The target was an HNH endonuclease from Aurantimonadaceae.

Target sequence: MARKNRDESWLADEEAERAPPEPCWLCGRPLGKTVDRFHPIPKSRGGKDTVPVHPICRETIDANFTASELVRHAESGTPLTDNETVARFVKWVSGKPADFHSATKTGR

Starting nanobody, numbered sequentially along the chain: QLQLVESGGGLVQAGGSLRLSCTASGSTNVMGWFRQGPGKEREFVAVIYVLSGTTYYVDSVKGRFTISRDNAKNTLYLQMNSLKSEDTAVYYCAALRLSPPYSLYWGKGTRVTVSS

Computed backbone of the complex, before any changes:
């Protein structure tokens, strides 16, 4: 059966050097040089698998979901963007560069 | 369960054009085209990140192929111009849904043969 492990990621053909960047699990934009790992089921709840996300997307998840809410999403198969705040965030970053996170240098 | 149905393949002379289509049965986050030539491994051709509109192409098709999408119809296109014999392959539509469980879907493929 389709056990979703790491070798079934976006690029099953890891040998392709010109393959496109994997997408961020939250926002769908291509990943950049800086990639965080996110546990869809928190480690505190026994989660062992991770997915790649932008650092700003990781921060957004952490700010908007409890561990129990994350487990509920994972178990029901529902996207985190059902949360309205997170949906607005994803729309807002959709035009940003992959490594967008340097707001501290611009006063953000 | 997402279904992907490709169409538009066929036989064409070198220098000619074809337009491939792929219709998805539901929403997707990322869509792309891959191809597998005779005796070769499947290779990436083009991808579109649906929300951002960002696209990438393998170098060998840049300037000749254009990926695009009709959001209202959940349909992905690949406009292939200036076709070369090395473009001969089965072309596969792929789509990614970013919800648990993280899911990658493939179409059955459409054959493109470029004769010289």
């Amino acid at each position: 059966m389709a056990r979703k492990n790491r070798d079934e990621s976006w690029l099953a053909d890891e040998e392709a050097e010109r393959a496109p960047p994997e997408p961020c699990w939250l926002c769908g934009r291509p990943l950049g040089k800086t990639v965080d790992r996110f546990h869809p089921i928190p480690k505190s709840r026994g989660g062992k698998d991770t997915v790649p996300v932008h650092p700003i997307c990781r921060e957004t998840i952490d700010a908007n979901f409890t561990a129990s809410e994350l487990v509920r999403h994972a178990e029901s198969g529902t996207p985190l963007t059902d949360n309205e705040t997170v949906a607005r965030f994803v729309k807002w970053v959709s035009g940003k560069p992959a490594d967008f996170h340097s707001a501290t240098k611009t006063g953000r | 369960q997402l279904q992907l149905v490709e169409s538009g393949g066929g036989l064409v002379q070198a220098g000619g054009s074809l337009r491939l289509s792929c219709t998805a049965s539901g929403s997707t986050n990322v869509m792309g085209w891959f191809r597998q030539g005779p005796g070769k491994e499947r290779e990436f051709v083009a991808v579109i990140y649906v929300l951002s509109g960002t696209t990438y192409y393998v170098d060998s098709v840049k300037g000749r192929f254009t990926i695009s999408r009709d959001n209202a119809k959940n349909t992905l296109y690949l406009q292939m111009n200036s076709l070369k014999s090395e473009d001969t392959a089965v072309y596969y539509c792929a789509a990614l849904r970013l919800s648990p469980p993280y899911s990658l879907y493939w179409g059955k493929g459409t054959r493109v043969t470029v004769s010289s």

All structures and binding effects described here were computed, not measured.

The P100S variant's predicted engagement with the target intensified. Binder P100 had rested against target W25, A74 and G77, whereas serine only grazed G77 in a shifted pose. The contacts did not explain the gain, although removing proline may have relaxed the loop. This candidate became the parent.

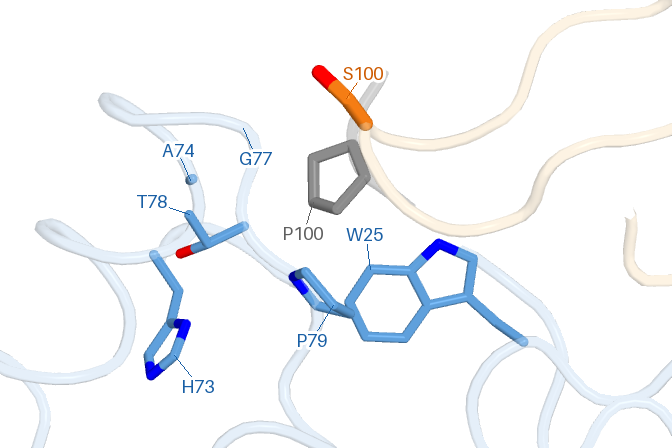
P100S near target W25, A74 and G77, with the old side chain in gray, the new one in orange and target residues in blue. Each close-up shows one of several predicted models, with close polar atoms joined by dashes; the text counts only contacts that most of the models share.

In this binder, G32R/Y105F sharply reduced predicted binding, and the parent was retained. Binder G32 had lightly touched target W10, Y105 had made no stable contact, and the candidate could not be placed reliably. Arginine may have crowded the tryptophan, but neither mutation was tested alone.

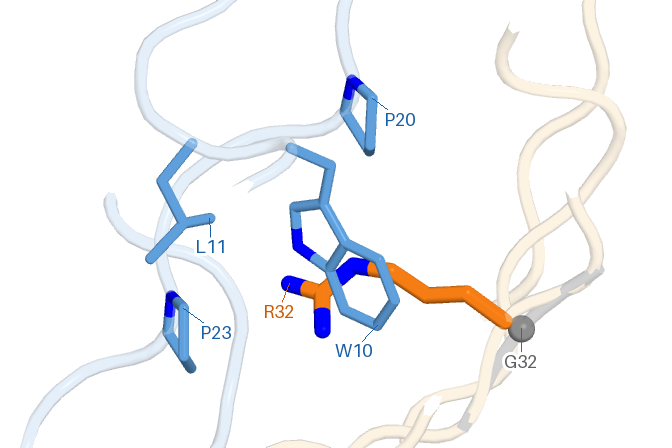
G32R overlaid on the parent's pose, near target W10, L11, P20 and P23.

Engineered into the parent, Y49W greatly loosened modelled binding and was dropped. The tyrosine had hydrogen-bonded to the backbone of target P21 while lying against P21, P23 and P30. Tryptophan gave no dependable pose, suggesting that a larger ring without the hydroxyl suited this proline-rich surface poorly.

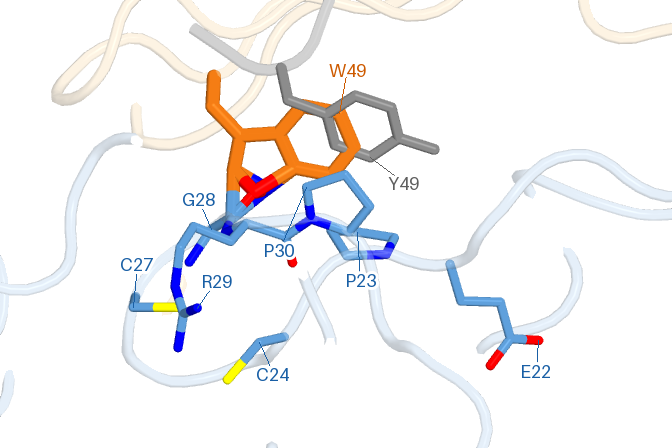
Y49W near target E22, P23, R29 and P30.

The V30W/V47I variant's predicted engagement faded markedly, leaving the parent unchanged. Both valines had contacted target W10, with binder V30 also meeting target P23 and V47 meeting target P20. In a different pose, the new tryptophan touched target P23 and hydrogen-bonded to the W25 backbone, while the isoleucine merely brushed target C27 and G28. Losing both contacts with W10 probably outweighed the new bond.

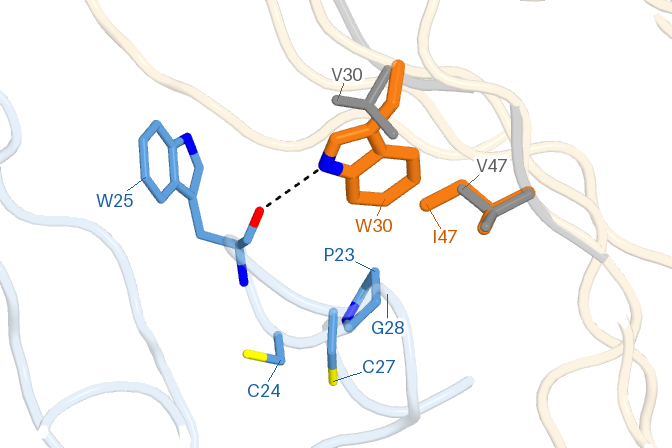
V30W/V47I near target P23, W25, C27 and G28, with the parent overlaid on the new pose.

S52I reduced predicted binding and was not kept. Serine had skimmed target R29, P30 and S94, and isoleucine pressed more fully against R29 and S94. Closer contact brought no benefit, perhaps because a branched hydrocarbon was a poor partner for these polar residues.

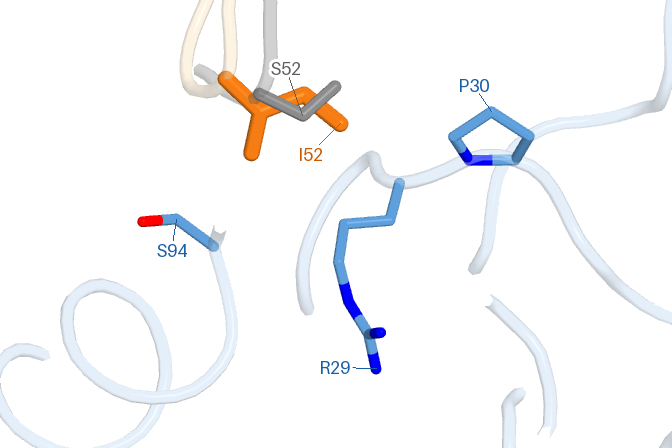
S52I near target R29, P30 and S94.

Introduced into the parent, V30N severely weakened computed binding and was discarded. Valine had sat against target W10 and P23, whereas asparagine left the binding mode unresolved. A polar amide was probably costly to bury against these rings.

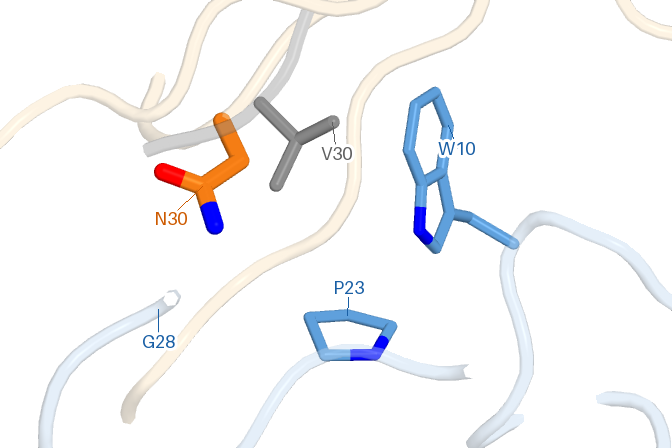
V30N near target W10, P23 and G28.

The L104Y/Y105G variant's expected engagement faded, so the parent stood. The pose shifted, and tyrosine did not maintain the contact between binder L104 and target W10. Position 105 had no persistent target contact before or after, although glycine could have made the loop less ordered. Either mutation may have contributed.

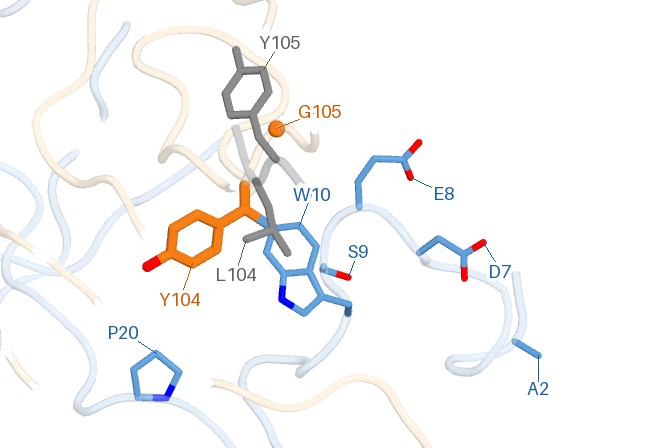
L104Y/Y105G near target D7, E8, S9 and W10.

In this binder, G32D/L98G strongly reduced modelled binding and was set aside. No reliable pose emerged. Glycine removed the side chain that had covered target P23 and W25, while aspartate introduced a charge near target W10. Both were plausible liabilities on a largely nonpolar surface.

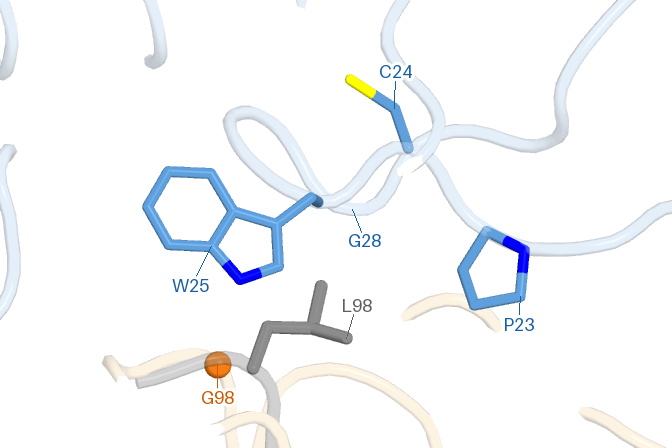
L98G near target P23, C24, W25 and G28.

Engineered into the parent, S100L/L104E greatly tightened predicted binding, and both mutations were carried forward. Leucine reached target P40, where serine had only grazed target G77. Glutamate preserved the contact with target W10 and added packing and a hydrogen bond to S9. Elsewhere, the binder's S99 backbone hydrogen-bonded to target W25, and binder W106 met target W10. The gain could not be assigned to either mutation alone.

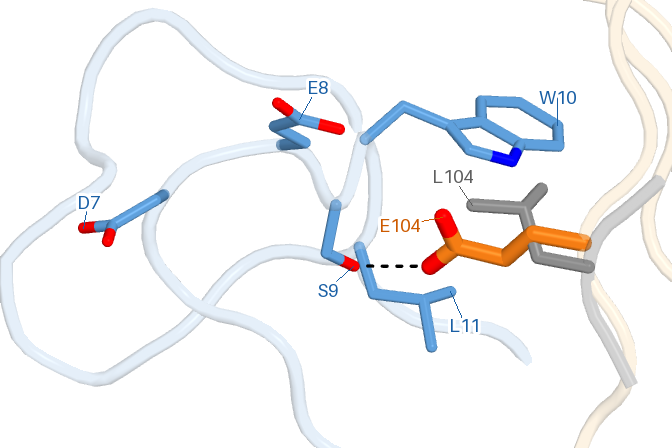
L104E near target E8, S9, W10 and L11.

The V47K/Y56I variant's predicted engagement fell steeply, and it was not adopted. Binder V47 had contacted target W10 and P20, and binder Y56 had lain against target P21 and P30. The candidate had no convincing pose, possibly because lysine brought charge into a hydrophobic patch, isoleucine removed a flat face from the prolines, or both.

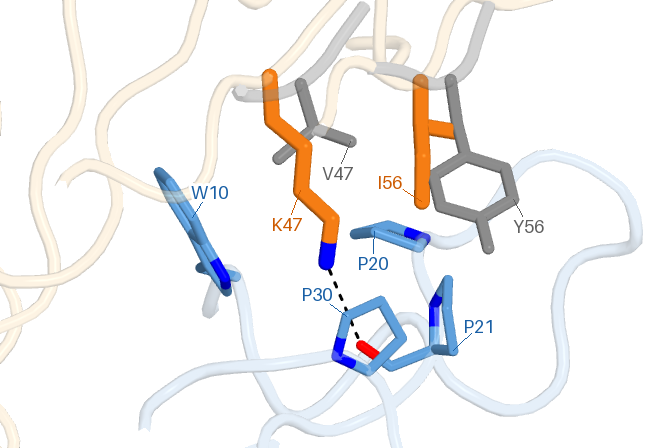
V47K/Y56I near target W10, P20, P21 and P30.

Y49F/Y102L sharply reduced computed binding, leaving the parent in place. Phenylalanine lacked the hydroxyl for bonding to the target P21 backbone, and leucine replaced a ring that had contacted target L11 and W25. The candidate's placement was uncertain, and the two effects could not be separated.

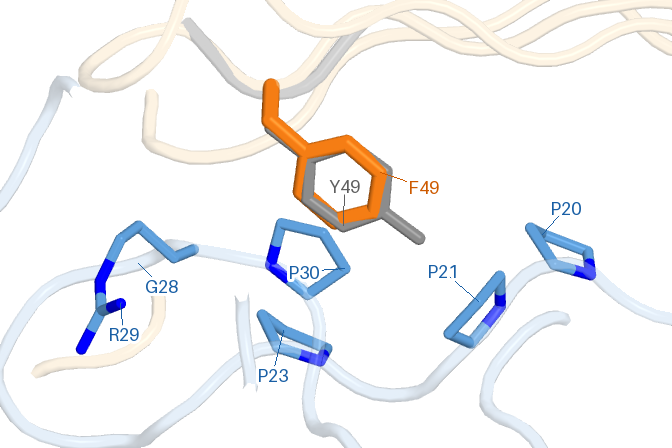
Y49F overlaid on the parent's pose, near target P21, P23 and P30.

Added to the parent, Y56F/L100V tightened modelled binding, and this candidate became the new parent. Phenylalanine kept the contacts with target P21 and P30, suggesting that the hydroxyl at binder position 56 was dispensable. Valine nestled among target W25, P40, D49 and V51, whereas leucine had engaged only P40. Binder Y102 also gained target P52, although the binder's L51 contact with target S94 and its S99 bond to target W25 were lost. A closer valine fit was a plausible cause, but was not tested separately.

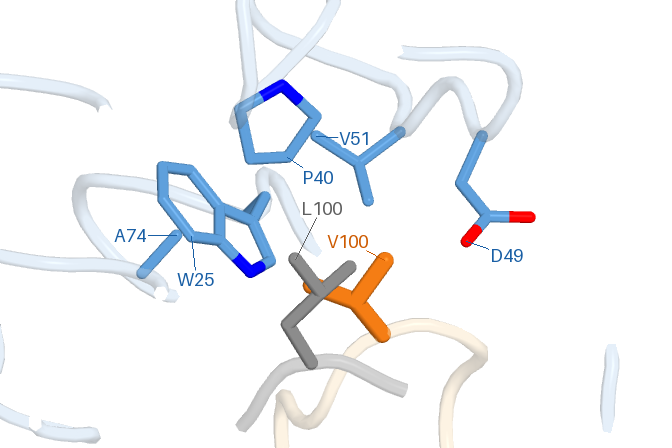
L100V near target W25, P40, D49 and V51.

The A95L variant's predicted engagement faded, and alanine was retained. Both side chains only brushed target W10, so local contacts offered little explanation. Binder Y49 lost its contact with target R29, hinting at an indirect effect of the added bulk.

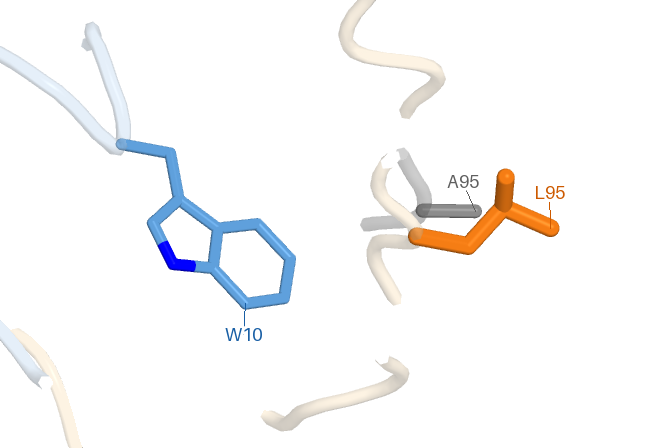
A95L near target W10.

In this binder, S99K/Y102W greatly reduced expected binding and was dropped. Position 99 stayed in marginal contact with target W25. Binder Y102 had fitted against target L11, E22, P23, W25 and P52 and hydrogen-bonded to the P23 and W25 backbones; tryptophan kept only the packing against P23 and P52. The binder's Y49 contact with target R29 and its L98 backbone bond to target W25 also disappeared. Tyrosine loss seemed the likelier cause, though lysine may have contributed.

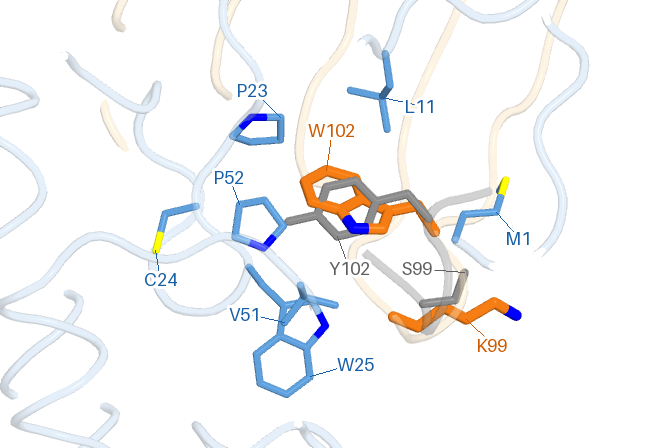
S99K/Y102W near target L11, P23, W25 and P52.

Engineered into the parent, Y49M/L96V severely loosened predicted binding and was discarded. No trustworthy pose remained. Methionine could not reproduce tyrosine's hydrogen bond to target P21 or its ring against P21, P23, R29 and P30. Valine shortened a side chain that had reached target W10, L11 and P23. Either loss could have mattered.

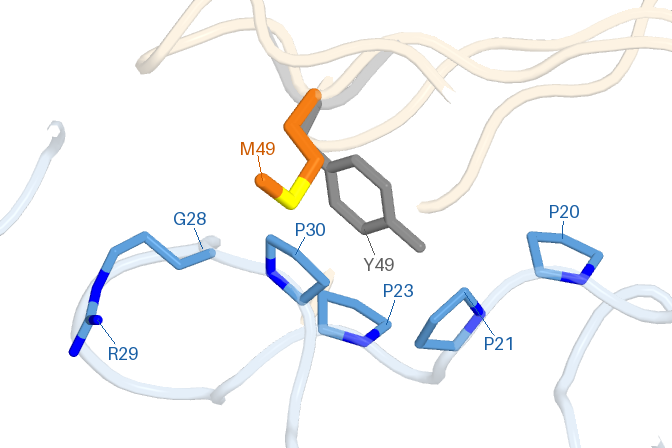
Y49M overlaid on the parent's pose, near target P21, P23, R29 and P30.

The G32Q/Y102S variant's modelled engagement faded, and the parent was kept. Serine held none of the tyrosine's contacts, and glutamine grazed target P20 rather than W10. In the shifted pose, binder S99 leaned on target W25 and formed backbone hydrogen bonds with target W25 and L80, perhaps compensating in part. However, binder V47 and A94 lost target W10, and binder Y49 lost target R29.

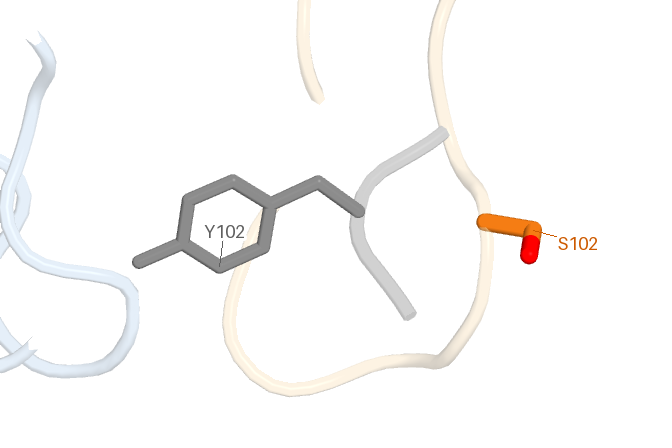
Y102S, with the parent overlaid on the new pose.

The best design overall carried Y56F/P100V/L104E relative to the starting nanobody and was predicted to bind far better, with a confidently modelled interface.

Final sequence: QLQLVESGGGLVQAGGSLRLSCTASGSTNVMGWFRQGPGKEREFVAVIYVLSGTTFYVDSVKGRFTISRDNAKNTLYLQMNSLKSEDTAVYYCAALRLSVPYSEYWGKGTRVTVSS

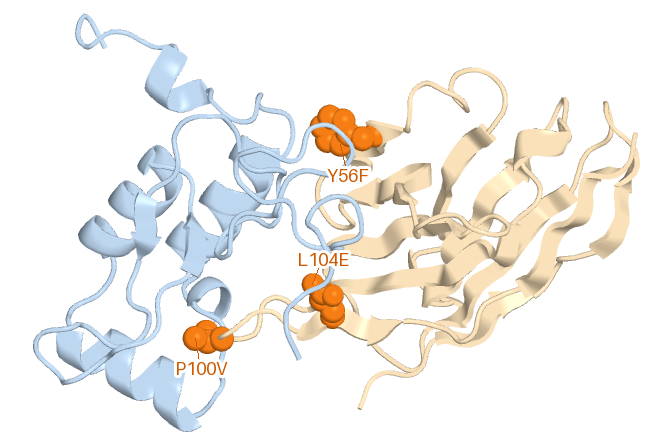
The final complex, with the target in pale blue, the binder in pale orange and the Y56F/P100V/L104E side chains as orange spheres.

The predictions favored a binder that covered the target's W10, W25 and prolines P20, P21, P23 and P30 with closely fitting nonpolar side chains. Binder V30, F34, V47, A94, L96 and W106 gathered around target W10, where E104 was also accommodated. Binder F56 supplied a ring against target P21 and P30, L98 covered target P23 and W25, and a compact valine at position 100 fitted beside target W25 and P40. Tyrosine was preferred at binder positions 49 and 102, where it combined ring packing with hydrogen bonds to the target backbone.

Single mutations argued against asparagine at binder position 30 and extra bulk at 49, 52 or 95. With less certainty about the individual cause, paired mutations argued against charge at 32 or 47, a large ring at 30, shorter side chains at 96 or 98, loss of the ring at 56, and replacement of Y49 or Y102.